# Side-chain swaps in a nanobody against a polyketide cyclase

The starting design was a 113-residue nanobody (VHH), modelled against a polyketide cyclase from Actinomycetota.

Target sequence: MARYVGTVQSNRPADEVFEDLADFTSVAQWDPGVASCEHTGGRKGEVGCRFHVVQDTTGPDIGIDYAITEIEHPRRVVLRGTNAWLVSIDVIVVEPTATGCEVTYDATIKLKGPLALADPLMSLGLKRIGAKAKKGLTDHVNA

Starting nanobody: QVQLQESGGGLVQPGGSLRLSCAASGTPFSPISTGWYRQAPGKERELVASIVLFDTIIYAESVEGRFTISRDNVKNTLYLQMNSLKPEDTAMYYCRDSATNSWGQGTQVTVSS

Folding the sequences together gives this model.
């Protein structure tokens, strides 16, 4: 199990930022590691809304199927991603501040089967990837 | 099932270089974590270098700056370029695909005058 928690500030209203980020197709706009994200089913902004994310790598591309499992408009959404190798739980929280809002992105990745023994390396890798994605998220929520 | 075969080991003098290769067959390397490990006689197997999820590269402190891990997705091959070799680098070197917990048979690297 590996976890990354990143917090960024925005000068935009919390409700606007939340609704943008809760449409997870936006992740392709701000996460440099994401090649694409398509809405694949369900109603946007509701539990059961589904997406297919493709991560761009120097090796094989990594496809992950996400679904919204919890949503509390306009502050919190939980997405569960799965593929053959992993489960990802991504929690996005947007809290109002005096000057805009604060976005917290909390990602937990659990590897399936024998891969559980590689968790220390995954934790380090996720931390490094999270740091790169944080700049993209900051720019996006302040655009 | 991924099947892994290492090559490129041998006897080299201190300060020399070797390039190890690991060919994957049966199926491609998984995209999650692939890397090189080594085991010296009487010691535990240790990480040398790994490419983990989303192209993050991790090196053991003892080899950082001297060794370079890379891969060729077209040839389905993982590489380890080893420069400035030292006697303490003497070990059996193993390729691993962590997603399937698959190991190769190993290739011996011996650094001796």
């Amino acid at each position: 199990m590996a976890r990354y928690v990143g917090t960024v500030q925005s000068n935009r209203p919390a409700d606007e930022v939340f609704e943008d980020l809760a449409d997870f197709t936006s992740v392709a706009q701000w996460d440099p590691g994401v090649a694409s994200c398509e809405h694949t089913g369900g109603r946007k902004g509701e539990v059961g809304c589904r997406f297919h994310v493709v991560q761009d790598t120097t090796g094989p591309d990594i496809g992950i199927d996400y679904a919204i499992t919890e949503i509390e408009h306009p502050r919190r959404v939980v997405l569960r991603g799965t593929n053959a190798w992993l489960v990802s739980i991504d929690v996005i929280v947007v809290e109002p501040t005096a000057t805009g809002c604060e976005v917290t992105y909390d990602a937990t990745i659990k590897l399936k089967g024998p891969l559980a023994l590689a968790d220390p390396l995954m934790s380090l890798g996720l931390k490094r990837i999270g740091a790169k994605a944080k700049k993209g998220l900051t720019d996006h929520v302040n655009a | 099932q991924v099947q892994l075969q290492e090559s490129g080991g041998g006897l080299v003098q201190p300060g020399g270089s070797l390039r190890l290769s690991c060919a994957a067959s049966g199926t491609p390397f998984s995209p999650i974590s692939t890397g090189w490990y080594r085991q010296a006689p009487g010691k535990e197997r240790e990480l040398v270098a790994s490419i983990v999820l989303f192209d993050t590269i991790i090196y053991a402190e003892s080899v950082e700056g001297r060794f370079t891990i890379s891969r060729d997705n077209v040839k389905n091959t993982l590489y380890l370029q080893m420069n400035s070799l030292k006697p303490e680098d003497t070990a059996m070197y193993y390729c691993r695909d962590s997603a399937t917990n698959s190991w190769g048979q190993g290739t011996q690297v011996t650094v001796s005058s």

Residues are numbered sequentially along each chain, with no antibody numbering scheme. Every structure and binding outcome here is a computer prediction, and none was measured.

The nanobody sat with CDR2 spread between a target helix and a neighboring loop. Its L53, T56 and I58 lay along the helix (target L121 to I129), F54 touched both regions, and D55 hydrogen-bonded to the loop at target T58. Binder P31 and I32 in CDR1 and A99 in CDR3 gathered around target W85, while framework R71 and N73 met the loop.

Each design was compared with the parent sequence, meaning the best one up to that point.

## S30N and D55N

The S30N and D55N changes seemed to help predicted binding. Binder N30 rested against target W85, which serine had only grazed. N55 gave up the aspartate's hydrogen bonds to target T58 and bonded to the backbone of target D56 instead.

Removing a negative charge beside a target aspartate could be favorable, but the swaps came together and other contacts shifted too, so neither gets sole credit. Both were carried forward.

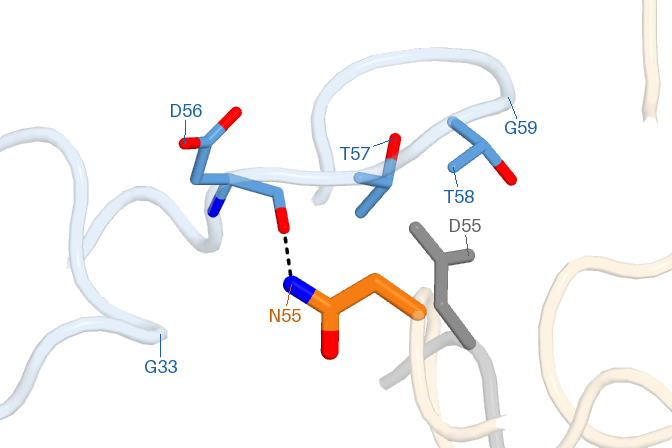
D55N beside target D56, T57 and T58, with the old side chain in gray, the new one in orange and target residues in blue. Here and below, any dashes link polar atoms that lie close in one sampled model; some don't hold up in repeat predictions, and the text doesn't count them.

## P31A

All told, the P31A variant was predicted to bind much more weakly. Binder P31 had nestled against target I62 and W85, and with alanine the model could not place the nanobody reliably. Proline offers a nonpolar ring and restrains the backbone, so the swap may have cost both contact and CDR1 shape.

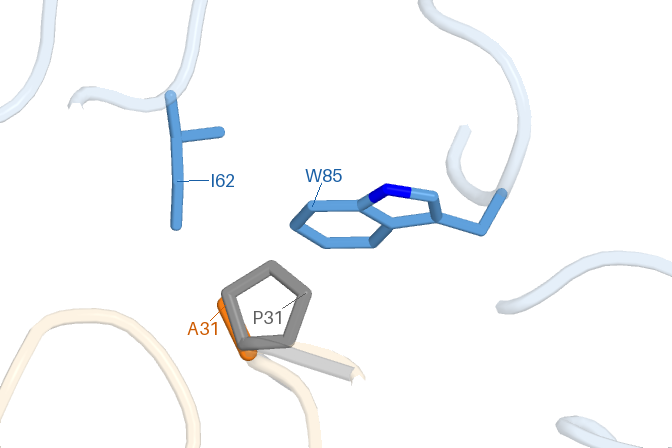
P31A with target I62 and W85.

## A99K

My read on A99K was a probable loss in predicted affinity. Binder A99 had only brushed target L115, and lysine merely brushed P114 as well. A charge near nonpolar residues with no partner may have been a liability, though such faint contacts explain little.

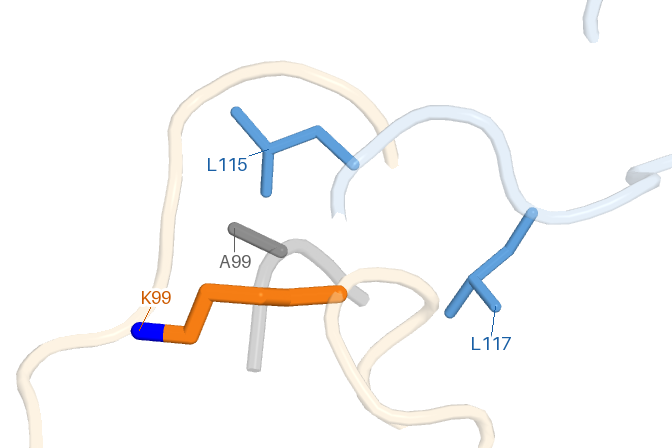
A99K near target L115 and L117.

## L53F

Predicted binding after L53F was on par with that of the parent sequence. Phenylalanine met the same target helix residues as leucine: M122, G125, L126 and I129. The site apparently accepted an aromatic ring, but this one reached no new partners, and leucine stayed.

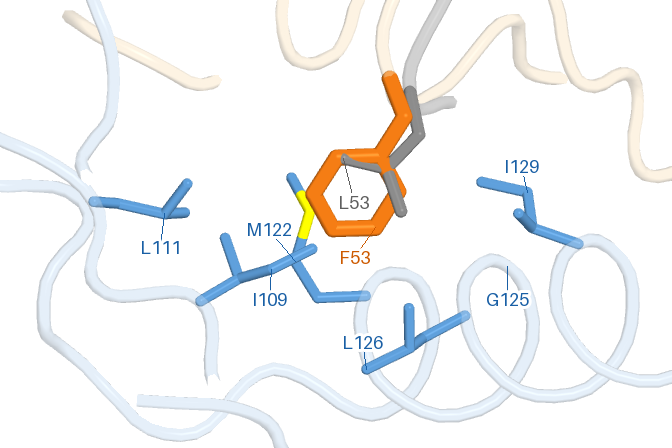
L53F among target M122, G125, L126 and I129.

## N30R, L53N and F54S

The N30R, L53N and F54S variant was a far weaker predicted binder than the parent sequence, with no dependable docking position. Binder N30 had touched target W85, L53 the helix, and F54 target Q55, T57 and I62. Making two neighboring hydrophobic side chains small and polar is a plausible cause, although the arginine may have contributed.

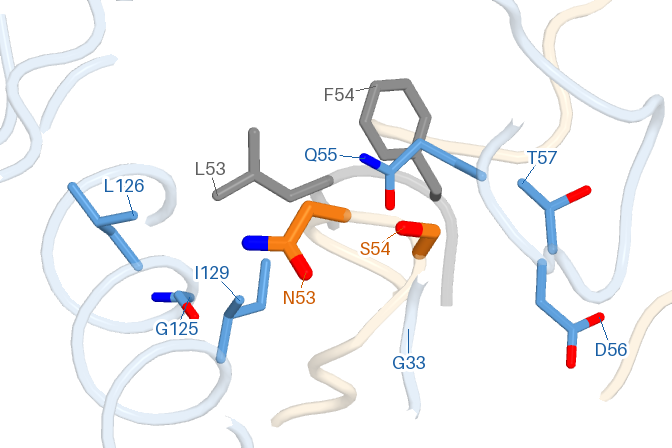
L53N and F54S laid onto the earlier design's pose, near target Q55, T57, L126 and I129.

## N30W, S33Y and V52F

The N30W, S33Y and V52F changes seemed to hurt predicted binding badly, leaving the complex unresolved. In the parent sequence, binder N30 lay against target W85, S33 skimmed M122, and V52 leaned on L121. Three large rings may have overcrowded spaces that had held compact side chains.

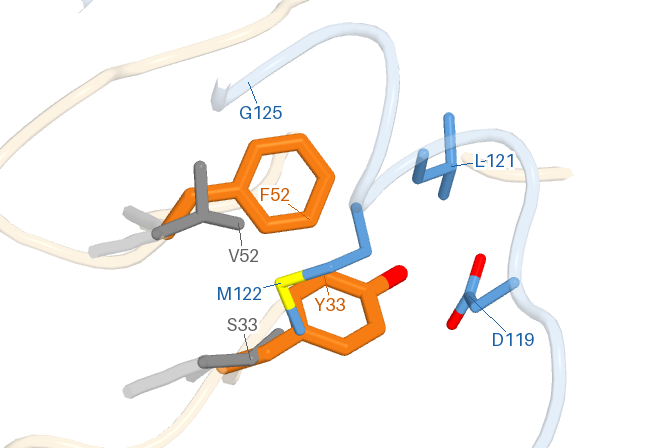
V52F and S33Y near target D119, L121 and M122.

## L53D and F54Y

Overall, the L53D and F54Y variant was expected to bind far more weakly, and no convincing pose emerged. Aspartate put a charge where leucine had met the target's nonpolar M122, L126 and I129, which is usually costly. I would suspect that first, but the hydroxyl added to binder F54, beside target Q55, T57 and I62, was not tested separately.

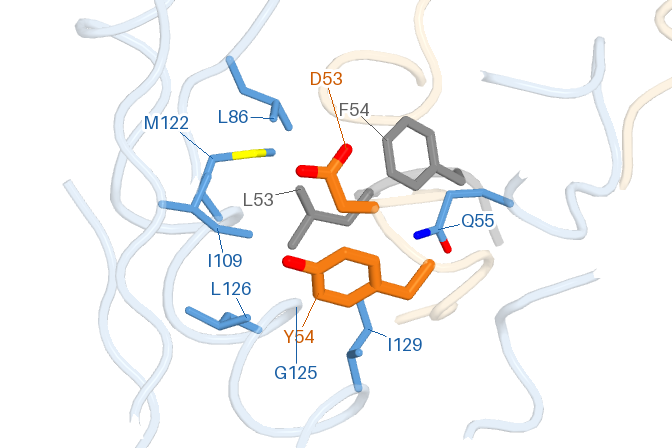
F54Y and L53D laid onto the earlier design's pose, near target Q55, M122, L126 and I129.

## L53W

My read on L53W was a large gain in predicted affinity. Tryptophan kept leucine's contacts with target M122, G125, L126 and I129, and reached on to A2, L86, I109 and L111 in the target's strands. It also hydrogen-bonded to the backbone of target M122.

This suggests a hydrophobic pocket between helix and strands that neither leucine nor phenylalanine had filled. The indole ring is larger than either and carries an NH that can donate a hydrogen bond. Next door, binder F54 left target Q55 and T57, and now lay against I62, W85 and L86. This design became the parent sequence.

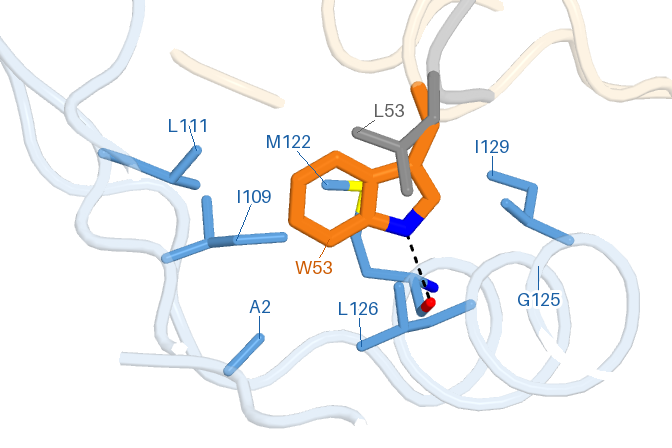
L53W with target A2, I109, L111, M122, L126 and I129.

## F54V, S98P and T100L

Predicted binding after F54V, S98P and T100L was much worse than that of the parent sequence. Binder V54 kept target I62 but lost W85 and L86. P98 settled against target L115, where serine had grazed A116 and D119, and position 100 had no lasting contact either way. Losing the aromatic ring is a likely contributor, though proline could also have altered CDR3.

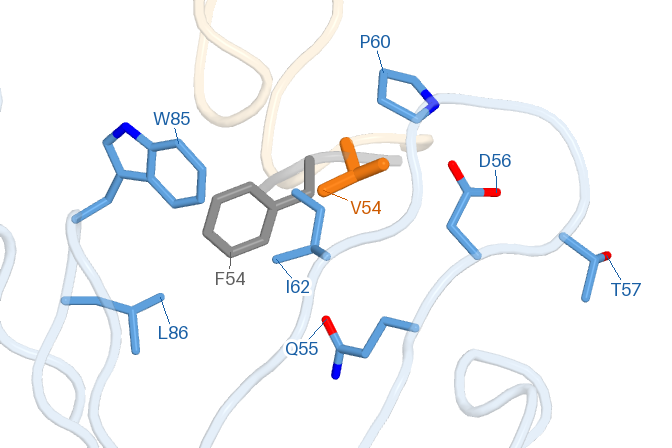
F54V near target I62, W85 and L86.

## I32F, S50G and S98D

With I32F, S50G and S98D, the nanobody was a much weaker predicted binder, and its placement became uncertain. Binder I32 had fitted against target L111 and M122, while S50 and S98 sat at the fringe, by target L121 and D119 respectively. Phenylalanine may have crowded the area beside binder W53, glycine may have loosened the nanobody, or aspartate may have repelled target D119.

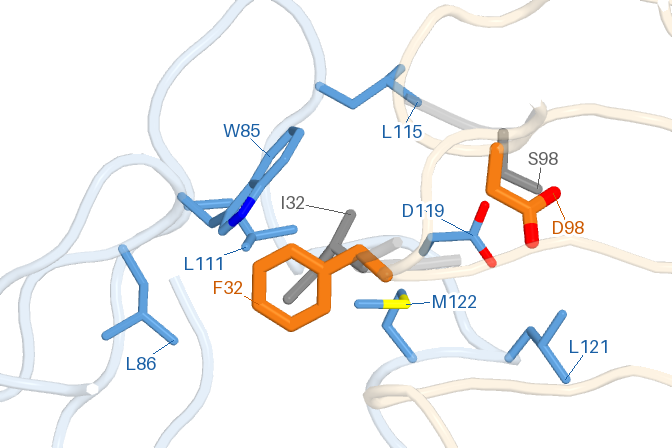
I32F and S98D near target L111, D119 and M122.

## S33R, N55G and T100G

The S33R, N55G and T100G changes seemed very damaging to predicted binding, and the model found no trustworthy arrangement. Glycine removed the side chain of binder N55, which had been hydrogen-bonding to the backbone of target G33 and D56. Arginine added bulk where serine had skimmed target D119 and M122. Either could have mattered, whereas binder T100 had no stable contact to lose.

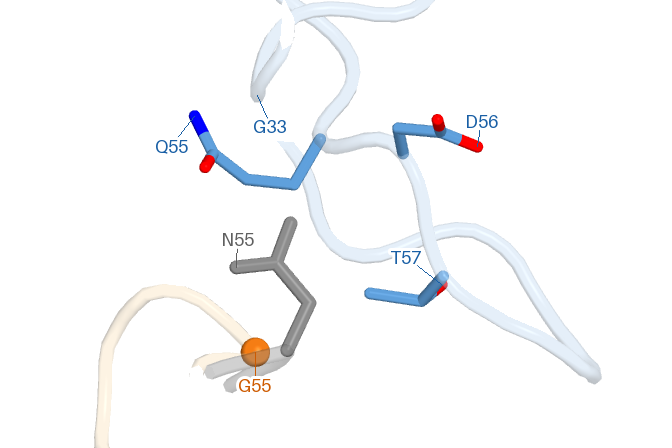
N55G laid onto the earlier design's pose, beside target G33, Q55, D56 and T57.

## P31M

On the whole, the P31M variant was predicted to bind much more weakly. Methionine touched target I62 and W85 just as proline had, so the contacts did not explain the drop. Since alanine also fared poorly, I would infer that proline's rigidity or ring shape mattered more than having something nonpolar there.

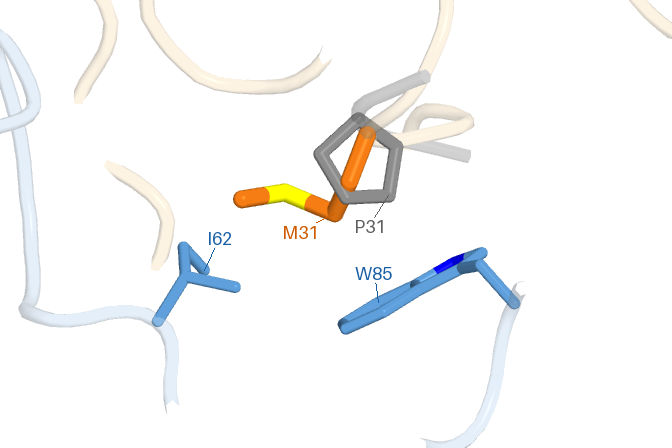
P31M with target I62 and W85.

## S33N, T56I and I57H

My read on S33N, T56I and I57H was a probable gain in predicted affinity. Binder N33 hydrogen-bonded to target D119 and sat against M122, both of which serine had scarcely reached. I56 kept threonine's contact with target I129, now with a fully nonpolar side chain. H57 made a backbone hydrogen bond to target R128, where isoleucine had been making only faint contact.

An amide suits an aspartate and isoleucine suits a hydrophobic neighbor. Histidine's role was less clear, since the starting design had made that backbone bond with isoleucine. All three swaps were carried forward, with the credit unresolved.

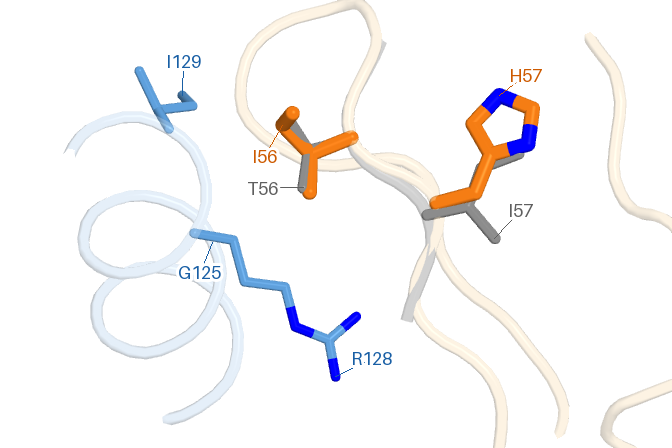
T56I and I57H beside target G125, R128 and I129.

## F54L and H57Y

Modelled binding after F54L and H57Y fell far below that of the parent sequence, with no reliable pose. Leucine may not have replaced the flat ring of binder F54 against target I62, W85 and L86. Tyrosine could in principle have kept the backbone bond from binder position 57 to target R128, but its bulk remained a possible cause.

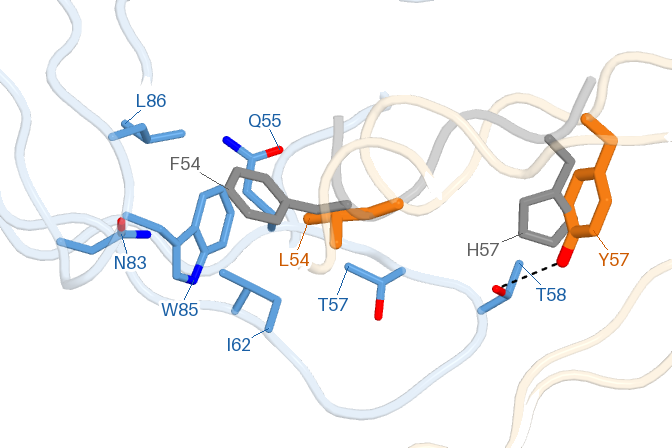
F54L and H57Y, with target I62, N83, W85 and L86 among the residues drawn.

## S50E and N55K

As a variant of the parent sequence, S50E with N55K was a far weaker predicted binder that the model could not dock with confidence. Lysine replaced the short amide of binder N55, which had bonded to the backbone of target G33 and D56, and may have been too long to do the same. Glutamate, meanwhile, brought a charge near the nonpolar target L121, which serine had lightly touched.

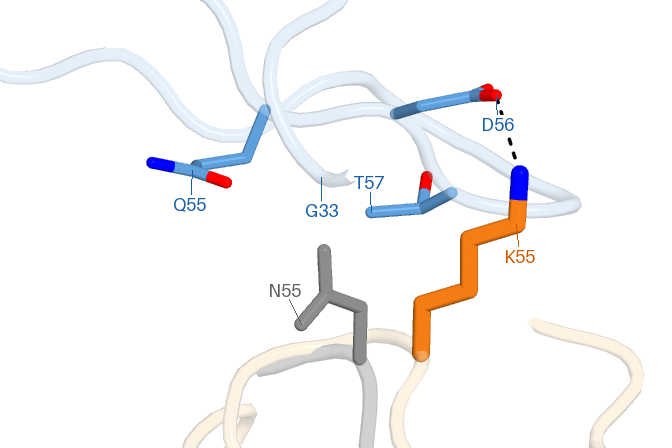
N55K near target G33, Q55, D56 and T57.

## I32F, W53M and I56T

The I32F, W53M and I56T changes seemed to hurt predicted binding severely, and no clear binding mode remained. Methionine lacks both the breadth of binder W53 and the ring NH that could bond to target M122, making it my main suspect. However, the design also altered the binder's contacts with target L111 and M122 at position 32, and with I129 at position 56.

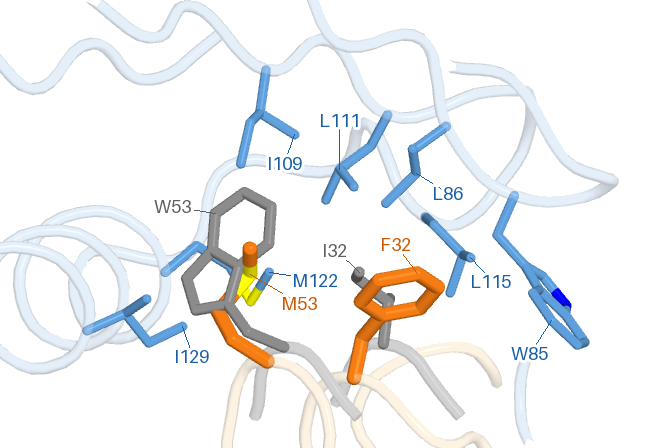
W53M and I32F among target L86, I109, L111, M122 and I129.

## V52I, I56T and S98G

Taken together, V52I, I56T and S98G gave a variant predicted to bind more weakly. Binder I52 added target G125 to valine's contacts with L121 and M122, T56 still touched target I129, and G98 lost serine's slight contact with target D119. Binder R96 even gained a salt bridge to D119. The contacts did not account for the decline, although threonine offered target I129 less nonpolar surface.

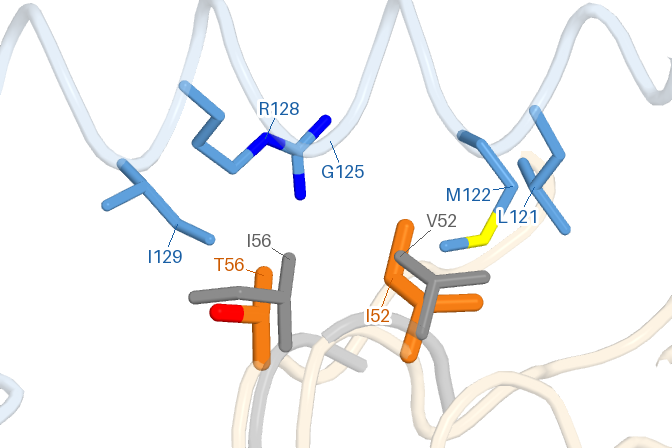
V52I and I56T beside target L121, M122, G125 and I129.

## What this target wants from a binder

The best design carried S30N, S33N, L53W, D55N, T56I and I57H. It was predicted to bind far better than the starting design, with a confidently modelled interface.

Final nanobody: QVQLQESGGGLVQPGGSLRLSCAASGTPFNPINTGWYRQAPGKERELVASIVWFNIHIYAESVEGRFTISRDNVKNTLYLQMNSLKPEDTAMYYCRDSATNSWGQGTQVTVSS

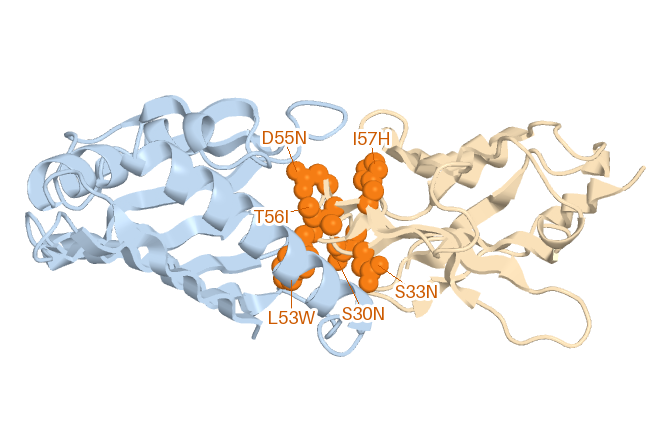
The whole final complex, with the target in pale blue, the binder in pale orange and side chains that differ from the start as orange spheres.

Above all, the predictions favored tryptophan at binder position 53, filling the space between the target's helix and strands and hydrogen-bonding to the M122 backbone. They also favored proline at binder position 31, against target I62 and W85. These were the clearest preferences, because single swaps tested them.

The remaining preferences rested on combined swaps or on contacts alone. Binder F54 covered target I62, W85 and L86, and every design that replaced it fared much worse. Aliphatic side chains lined the rest of the nonpolar surface: binder I32 against target L111 and M122, V52 and I58 against L121, and I56 against I129. At the polar edges, the predictions favored short, neutral amides, with binder N33 bonding to target D119 and N55 to the backbone of target G33 and D56. Binder H57 held target R128 through a backbone bond.

The predictions argued against replacing binder P31, shrinking W53 or F54, or putting lysine at position 99. More tentatively, they disfavored charges beside the target's hydrophobic helix face and large rings at binder positions 30, 32, 33 and 52. Extra bulk clearly paid off only at position 53, where the target appeared to have a pocket to receive it.